# Designing a minibinder for a DUF2147 protein

The target is a DUF2147 domain-containing protein from Pirellulaceae.

Target sequence: MVRLAVALACVVTLLGSNAYAEAAPPDLAGKYQCVGTSDAGGKYVGEVIVQKVNKGYRITWVVGKTKYDGIGFVDEDRLSVAWTLNTPKGVAIGVVSYKIKENGTLVGKWTDPSLKGIYDETLVPIVENRLI

Starting binder: QTLEDYLEELKSSVENAPPEEKDEALAKYNFGLFAYERIMKGLEVDDDELSMFFSPEEVEKFRKLIEDFKKNNPEYKKLREKREKEYLKRQKQ

Backbone model:
């Protein structure tokens, strides 16, 4: 059985007080596993880093060999994001809106400059327990 | 089979996956660990989240393992109720 003995190890510093869970908006900063769908009908997998910057967030996606950069802000239970991608033909711009779930997942819908569709992307916090 | 046994299966899948399947195997394993951690705190994962990572057959299996885990952990219901009250209170702001 896997126990969450981690809480015991942190008691002195931070998480034992749970004062950090007061009414303040959730801090979304961290690493996420992303899974989404595209107009090609396929599923993609990537990694996302969310960083708190002042009152907003900077988001970086890495999907395969492609890196996207974005900025966003939280309004109630949503993280609204504008993203960019540098291509040989110029800069592509798009948007994604994530619902911030109670369990910490970010369930998003995104589109791109073609506006041909609205696609899904879910971000799941990466668990600190090393995966290998 | 328990939920913990299934998590070990997911971990083994990462270790044994061929290179082209490694990223997906990691995503599944990470979701498994995430789900376990959240359920231990009285939180939920739903079918739409599971379906992003798992095939329909795997979703059915995982859901069943989660339900069995909840049944065998009577503290889960108390934690769930506490979390739900806190969540609803915040949503009314």
């Amino acid at each position: 059985m896997v126990r969450l003995a981690v809480a015991l190890a942190c008691v002195v510093t931070l998480l034992g007080s749970n004062a950090y869970a007061e009414a303040a908006p959730p801090d979304l900063a961290g690493k996420y596993q992303c899974v989404g769908t595209s107009d090609a009908g396929g599923k993609y997998v990537g990694e996302v880093i969310v960083q708190k910057v002042n009152k907003g967030y900077r988001i970086t996606w890495v999907v395969g060999k492609t890196k996207y950069d974005g900025i966003g802000f939280v309004d109630e239970d949503r993280l609204s994001v504008a993203w960019t991608l540098n291509t040989p033909k110029g800069v592509a711009i798009g948007v994604v809106s994530y619902k911030i779930k109670e369990n910490g997942t970010l369930v998003g819908k995104w589109t791109d400059p073609s506006l041909k569709g609205i696609y899904d992307e879910t971000l799941v916090p990466i668990v600190e327990n090393r995966l290998i | 089979q328990t939920l913990e046994d299934y998590l070990e299966e997911l971990k083994s899948s990462v270790e044994n996956a061929p290179p082209e399947e490694k990223d997906e195997a990691l995503a599944k394993y990470n979701f498994g660990l995430f789900a376990y951690e959240r359920i231990m705190k009285g939180l939920e994962v739903d079918d739409d989240e599971l379906s992003m990572f798992f095939s329909p057959e795997e979703v059915e299996k995982f859901r069943k393992l989660i339900e069995d885990f909840k049944k065998n952990n009577p503290e889960y219901k108390k934690l769930r109720e506490k979390r739900e009250k806190e969540y609803l209170k915040r949503q009314k702001q």

Every structure and outcome here is computed, and none comes from a binding measurement.

## The margins of the interface

Round 1: what do the binder mutations Val14Ala and Glu24Ala do?

Prediction: The variant ties with the starting design, which stays. Position 14, in helix 1, makes no steady target contact. In helix 2, Glu24 only grazes target Lys43 and Val45, and alanine still grazes Val45, so little seems at stake.

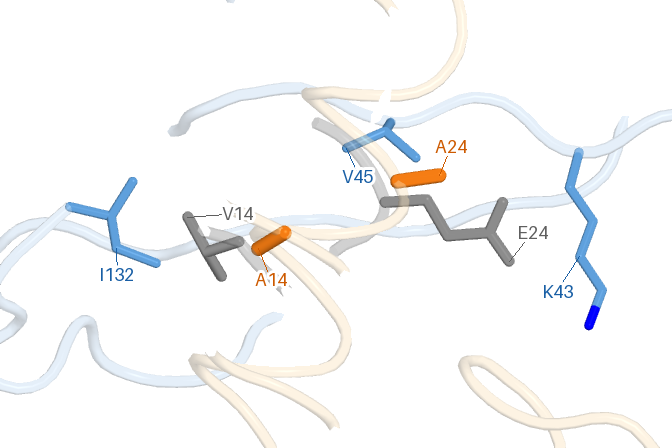
Glu24Ala and Val14Ala with target Lys43, Val45 and Ile132, showing old side chains in gray, new ones in orange and target residues in blue. These views use one predicted model apiece and draw its polar contacts as dashes; the text follows the consensus of the predictions, so the two can differ.

Round 2: how do Arg83Asn and Glu84Asn fare in helix 5?

Prediction: Performance is about the same, and neither is kept. Position 83 brushes target Glu102 with or without its charge, and position 84 has no steady partner.

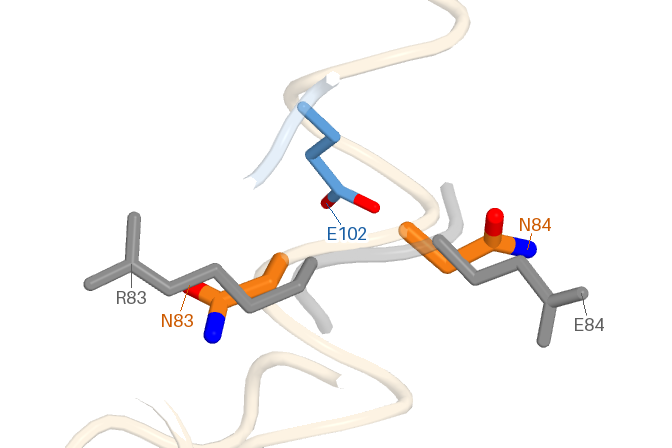
Arg83Asn and Glu84Asn with target Glu102.

## Helices 2 and 3 and the target's strands

Round 3: what follows from Ala27Val and Phe34Trp in helix 2?

Prediction: The pair underperforms badly in silico, leaving no reliable binding mode. Ala27 had rested against target Gln33, and Phe34 against target Asn103, Thr105, Val124 and Pro125. Both replacements are larger, so either could crowd the interface.

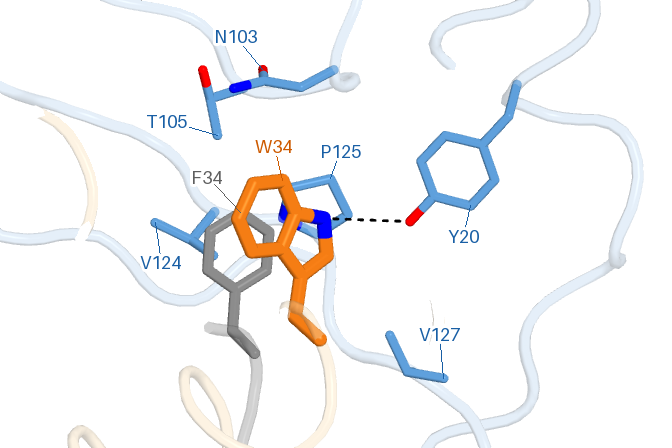
Phe34Trp with target Asn103, Thr105, Val124 and Pro125.

Round 4: what about Leu43Asn, in a loop, with Met52Thr in helix 3?

Prediction: This variant underperforms by a wide margin and cannot be placed with confidence. Leu43 had lain against target Glu102 and Asn103, while Met52 spanned target Val35, Gly36, Asp120 and Thr122. More polar replacements may cover these surfaces poorly.

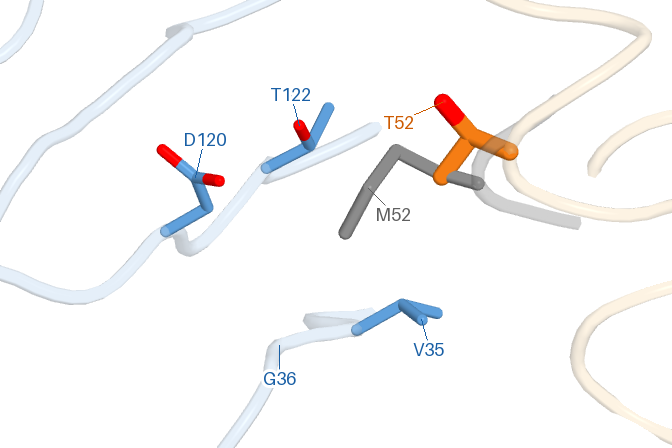
Met52Thr with target Val35, Gly36, Asp120 and Thr122.

Round 5: how does the binder respond to Arg38Glu and Met52Ala?

Prediction: It underperforms heavily in silico. Glu38, in helix 2, still touches target Asn103 but lacks arginine's hydrogen bond to that backbone. Ala52 keeps only target Thr122 from methionine's patch, though its backbone bonds to target Lys43. Binder Glu49 also loses its salt bridge to target Lys101. Neither mutation can be blamed alone.

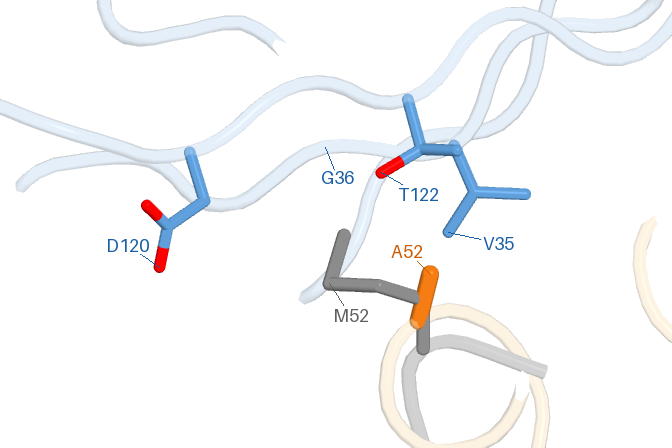
Met52Ala with target Val35, Gly36, Asp120 and Thr122.

Round 6: where do Ala27Glu and Glu49Arg lead?

Prediction: They underperform severely, with no dependable model of the complex. Glu49, in helix 3, had paired with target Lys101 and hydrogen-bonded to target Asn103 and Thr105. Arginine would plausibly repel that lysine, although the larger residue at 27 could also contribute.

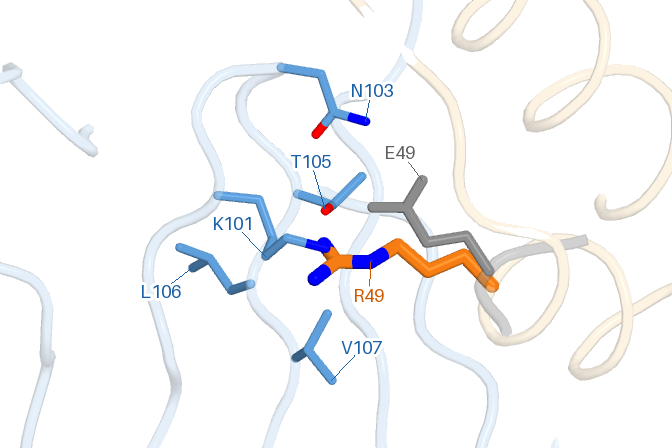
Glu49Arg laid onto the earlier design's pose, with target Lys101, Asn103 and Thr105.

Round 7: what happens with Phe34His and Arg38Ala?

Prediction: The variant outperforms the starting design in silico and becomes the best design so far. His34 retains ring packing against target Asn103, Val124 and Pro125, and adds hydrogen bonds to target Thr105 and the Asn103 backbone. Ala38 gives up arginine's bond to that backbone and hardly reaches the residue. The binder shifts, and its Glu49 loses the salt bridge to target Lys101. A ring with polar atoms appears to suit this partly polar patch, but the mutations share the credit.

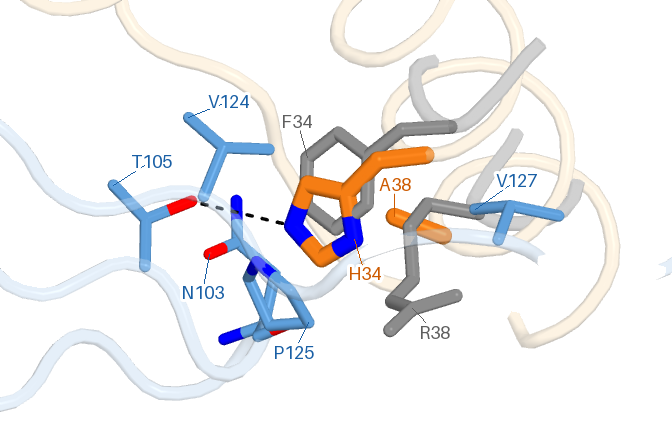
Phe34His and Arg38Ala with target Asn103, Thr105, Val124 and Pro125.

Round 8: what do Leu33Gln in helix 2 and Phe69Leu in helix 4 bring?

Prediction: Together they outperform the best design so far, and both are carried forward. Leu33 had touched target Val127 and Leu131, whereas Gln33 and both residues at 69 lack steady partners. Elsewhere, binder Ala38 settles against target Asn103, Asp48 meets target Val107, and the Glu44 backbone bonds to target Glu102. Any benefit seems indirect, since the mutated residues' own contacts do not explain it.

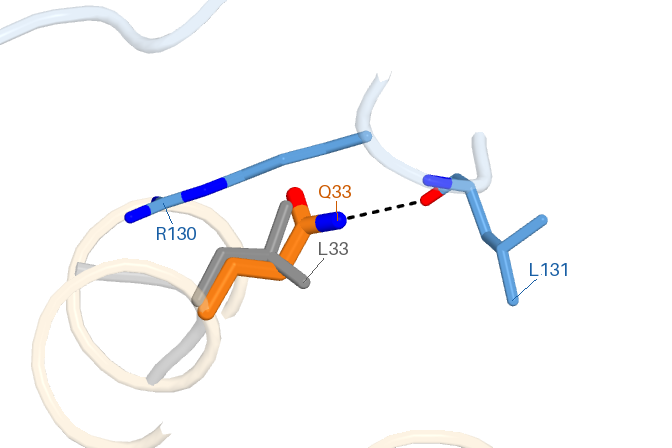
Leu33Gln, with the old binder laid onto the new pose, beside target Arg130 and Leu131.

## Position 52 and the surrounding helices

Round 9: how do Glu37His and Met52Ala compare?

Prediction: They come out level with the best design so far and are dropped. Either residue at 37, in helix 2, only skims target Val127. Met52 now covers target Val35, Gly36, Asp120, Glu121 and Thr122, while alanine reaches only Thr122. That tolerance suggests round 5's setback involved Arg38Glu or the earlier background.

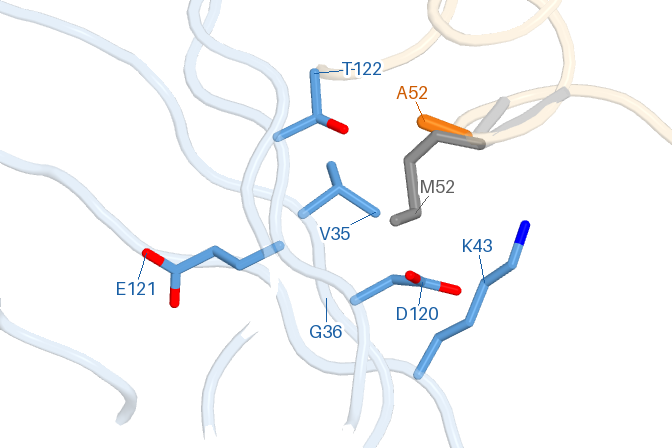
Met52Ala with target Val35, Gly36, Asp120, Glu121 and Thr122.

Round 10: what if Met52Ala comes with Glu8Lys?

Prediction: Little changes, and the variant is set aside. The charge reversal in helix 1 involves no steady target contact, and Ala52 again rests on target Thr122 alone.

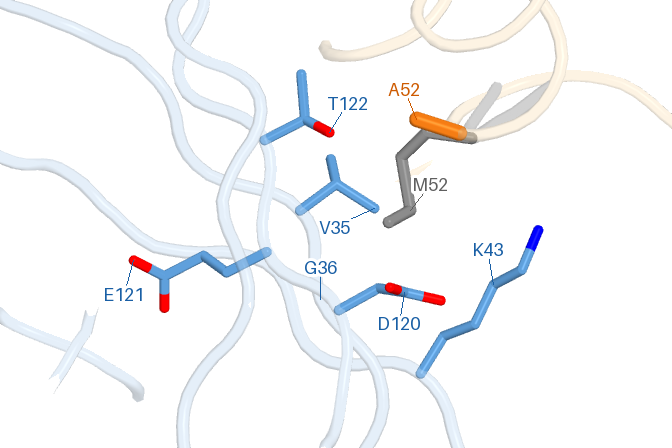
Met52Ala beside target Val35, Asp120 and Thr122.

Round 11: and with Leu43Tyr alongside Met52Ala?

Prediction: The result is a draw, so neither is adopted. Tyrosine lies against target Glu102 and Asn103 as leucine does, suggesting that this site accepts either bulky side chain. Ala52 touches target Thr122 and retains the backbone bond to target Lys43.

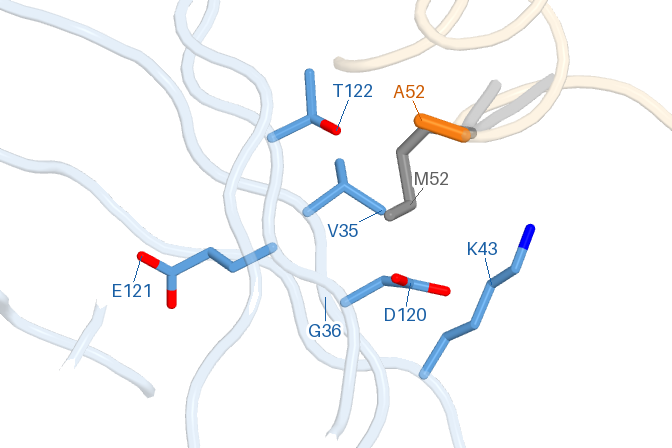
Met52Ala with target Val35, Lys43 and Thr122.

Round 12: what is the effect of Tyr29Ala and Gln33Leu in helix 2?

Prediction: The variant underperforms sharply in silico, and its placement becomes uncertain. Neither Tyr29 nor Gln33 had a steady target partner, so contacts offer no explanation. Because earlier designs accommodated Leu33, suspicion leans toward losing Tyr29, which may support the binder's fold.

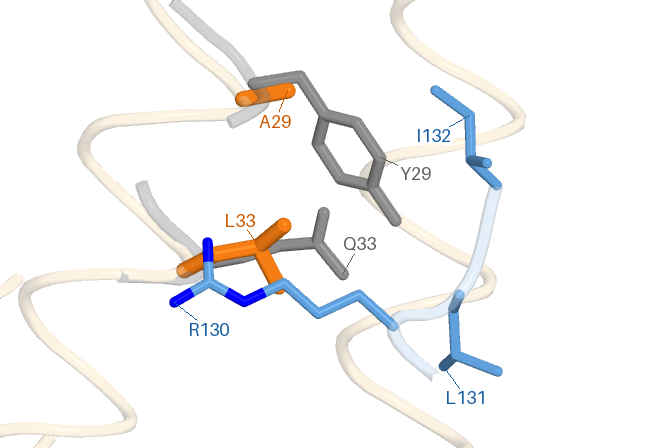
Gln33Leu and Tyr29Ala laid onto the earlier design's pose, with target Arg130, Leu131 and Ile132.

Round 13: how do Ala38Arg and Met52Val play out?

Prediction: They greatly underperform the best design so far. The binder sits differently, with Arg38 leaving target Asn103 to bond with the target's Pro125 backbone, close to the like charge of target Arg130. Val52 touches target Val35, Thr122 and Val124. Repulsion or valine's branched shape, which helices disfavor, may contribute, though the starting design did accommodate Arg38.

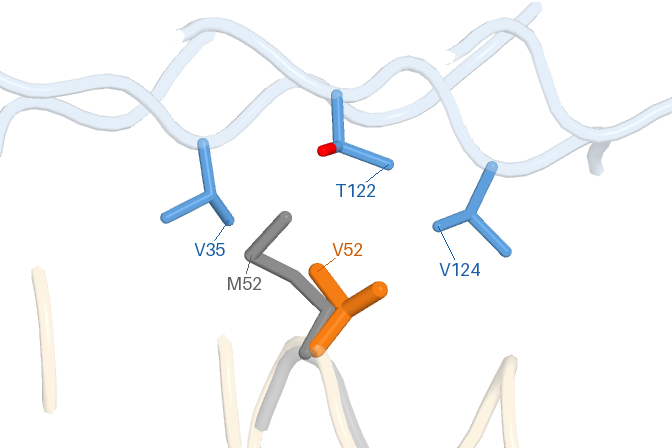
Met52Val, with the old binder laid onto the new pose, beside target Val35, Thr122 and Val124.

## Contacts around target Glu102 and Val35

Round 14: what comes of Ala27Gly and the loop mutation Glu44Pro?

Prediction: The variant matches the best design so far without replacing it. Gly27, like alanine, just brushes target Gln33. Pro44 preserves the backbone bond to target Asn103 and trades the one to target Glu102 for packing, consistent with proline's missing amide hydrogen.

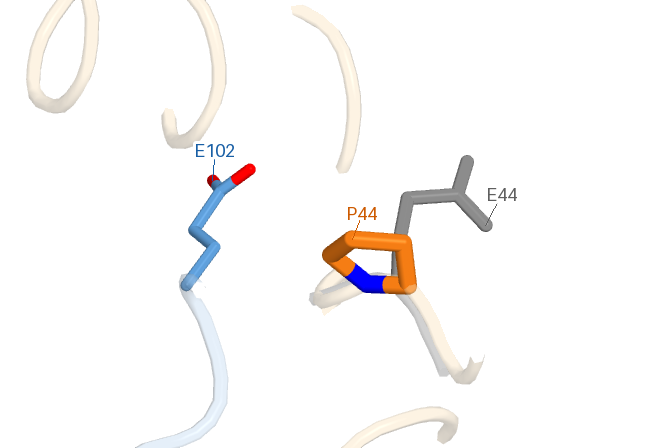
Glu44Pro with target Glu102.

Round 15: how about Ala27Leu with Arg80Met?

Prediction: This combination underperforms by a long way. Leu27 presses against target Gln33 and Val35, which alanine only grazed, while Met80 in helix 5 forfeits arginine's salt bridge to target Glu102. Binder His34 and Ala38 also lose contacts with target Asn103. Leucine may wedge helix 2 away, but the lost charge pair could matter too.

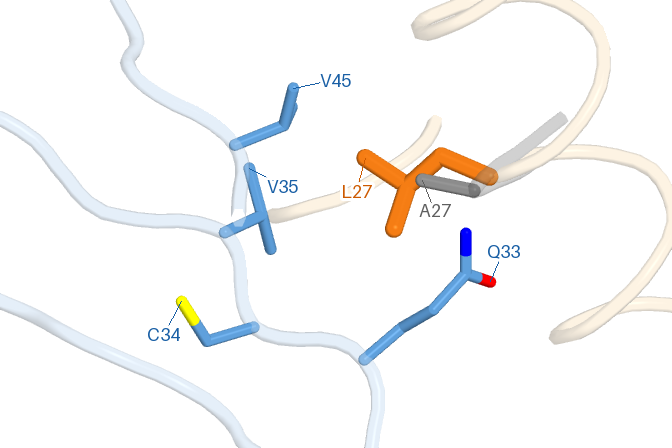
Ala27Leu with target Gln33, Cys34, Val35 and Val45.

Round 16: what do Phe53His and Lys85Arg change?

Prediction: Performance holds roughly steady, and neither is retained. Phe53, in helix 3, lies against target Val35, Thr122 and Val124, which the smaller, more polar histidine only skims. Close packing here seems dispensable. Position 85, in helix 5, has no steady target contact.

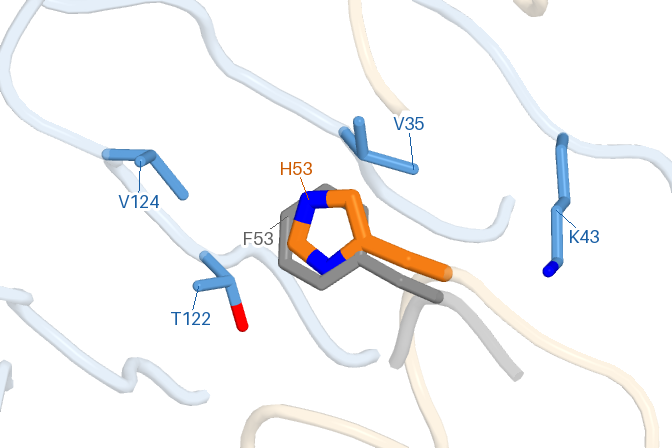
Phe53His with target Val35, Lys43, Thr122 and Val124.

Round 17: how does Ser13Asn fare with Met52Ala?

Prediction: The pair is on a par with the best design so far and is not kept. Position 13, in helix 1, has no steady partner, and Ala52 packs only against target Thr122.

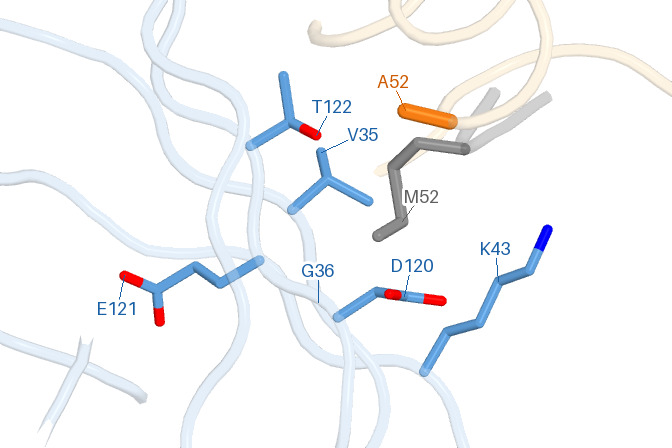
Met52Ala with target Val35, Gly36, Asp120 and Thr122.

## What this target wants from a binder

The overall best is the round 8 design, carrying Leu33Gln, Phe34His, Arg38Ala and Phe69Leu. It far outperforms the starting design in silico, with a confidently predicted interface.

Final binder: QTLEDYLEELKSSVENAPPEEKDEALAKYNFGQHAYEAIMKGLEVDDDELSMFFSPEEVEKFRKLIEDLKKNNPEYKKLREKREKEYLKRQKQ

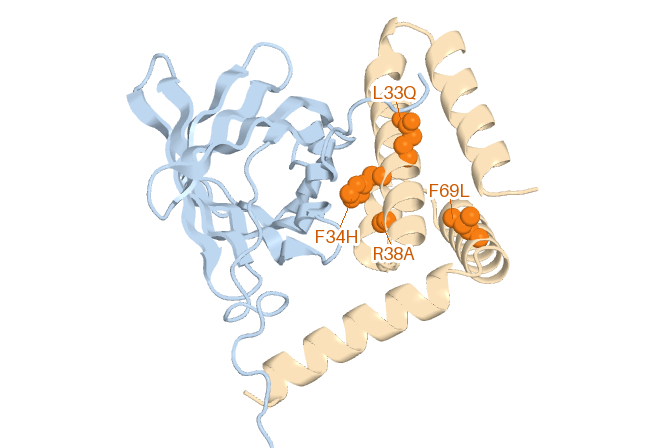
The final complex, with the target in pale blue, the binder in pale orange and side chains that differ from the start as orange spheres.

The predictions favor a ring that can hydrogen-bond at binder position 34, facing target Asn103, Thr105, Val124 and Pro125, paired with a small residue at 38. They also favor Gln33 with Leu69, for unclear reasons.

Charges complement the target: binder Asp46 and Asp48 pair with target Lys101, Glu49 bonds to target Asn103 and Thr105, and Arg80 pairs with target Glu102. Leucine or tyrosine suits binder position 43, beside the backbone bonds from 44. Binder Phe31, Met52 and Phe53 cover the target's strands, although Ala52 or His53 is tolerated in the improved design.

The predictions argue against anything larger than alanine at 27, and against Trp34, Glu38, restoring Arg38, Asn43, Arg49, branched Thr52 or Val52, and removing Tyr29 or Arg80. Each was tried alongside another mutation, so these individual cautions remain inferences.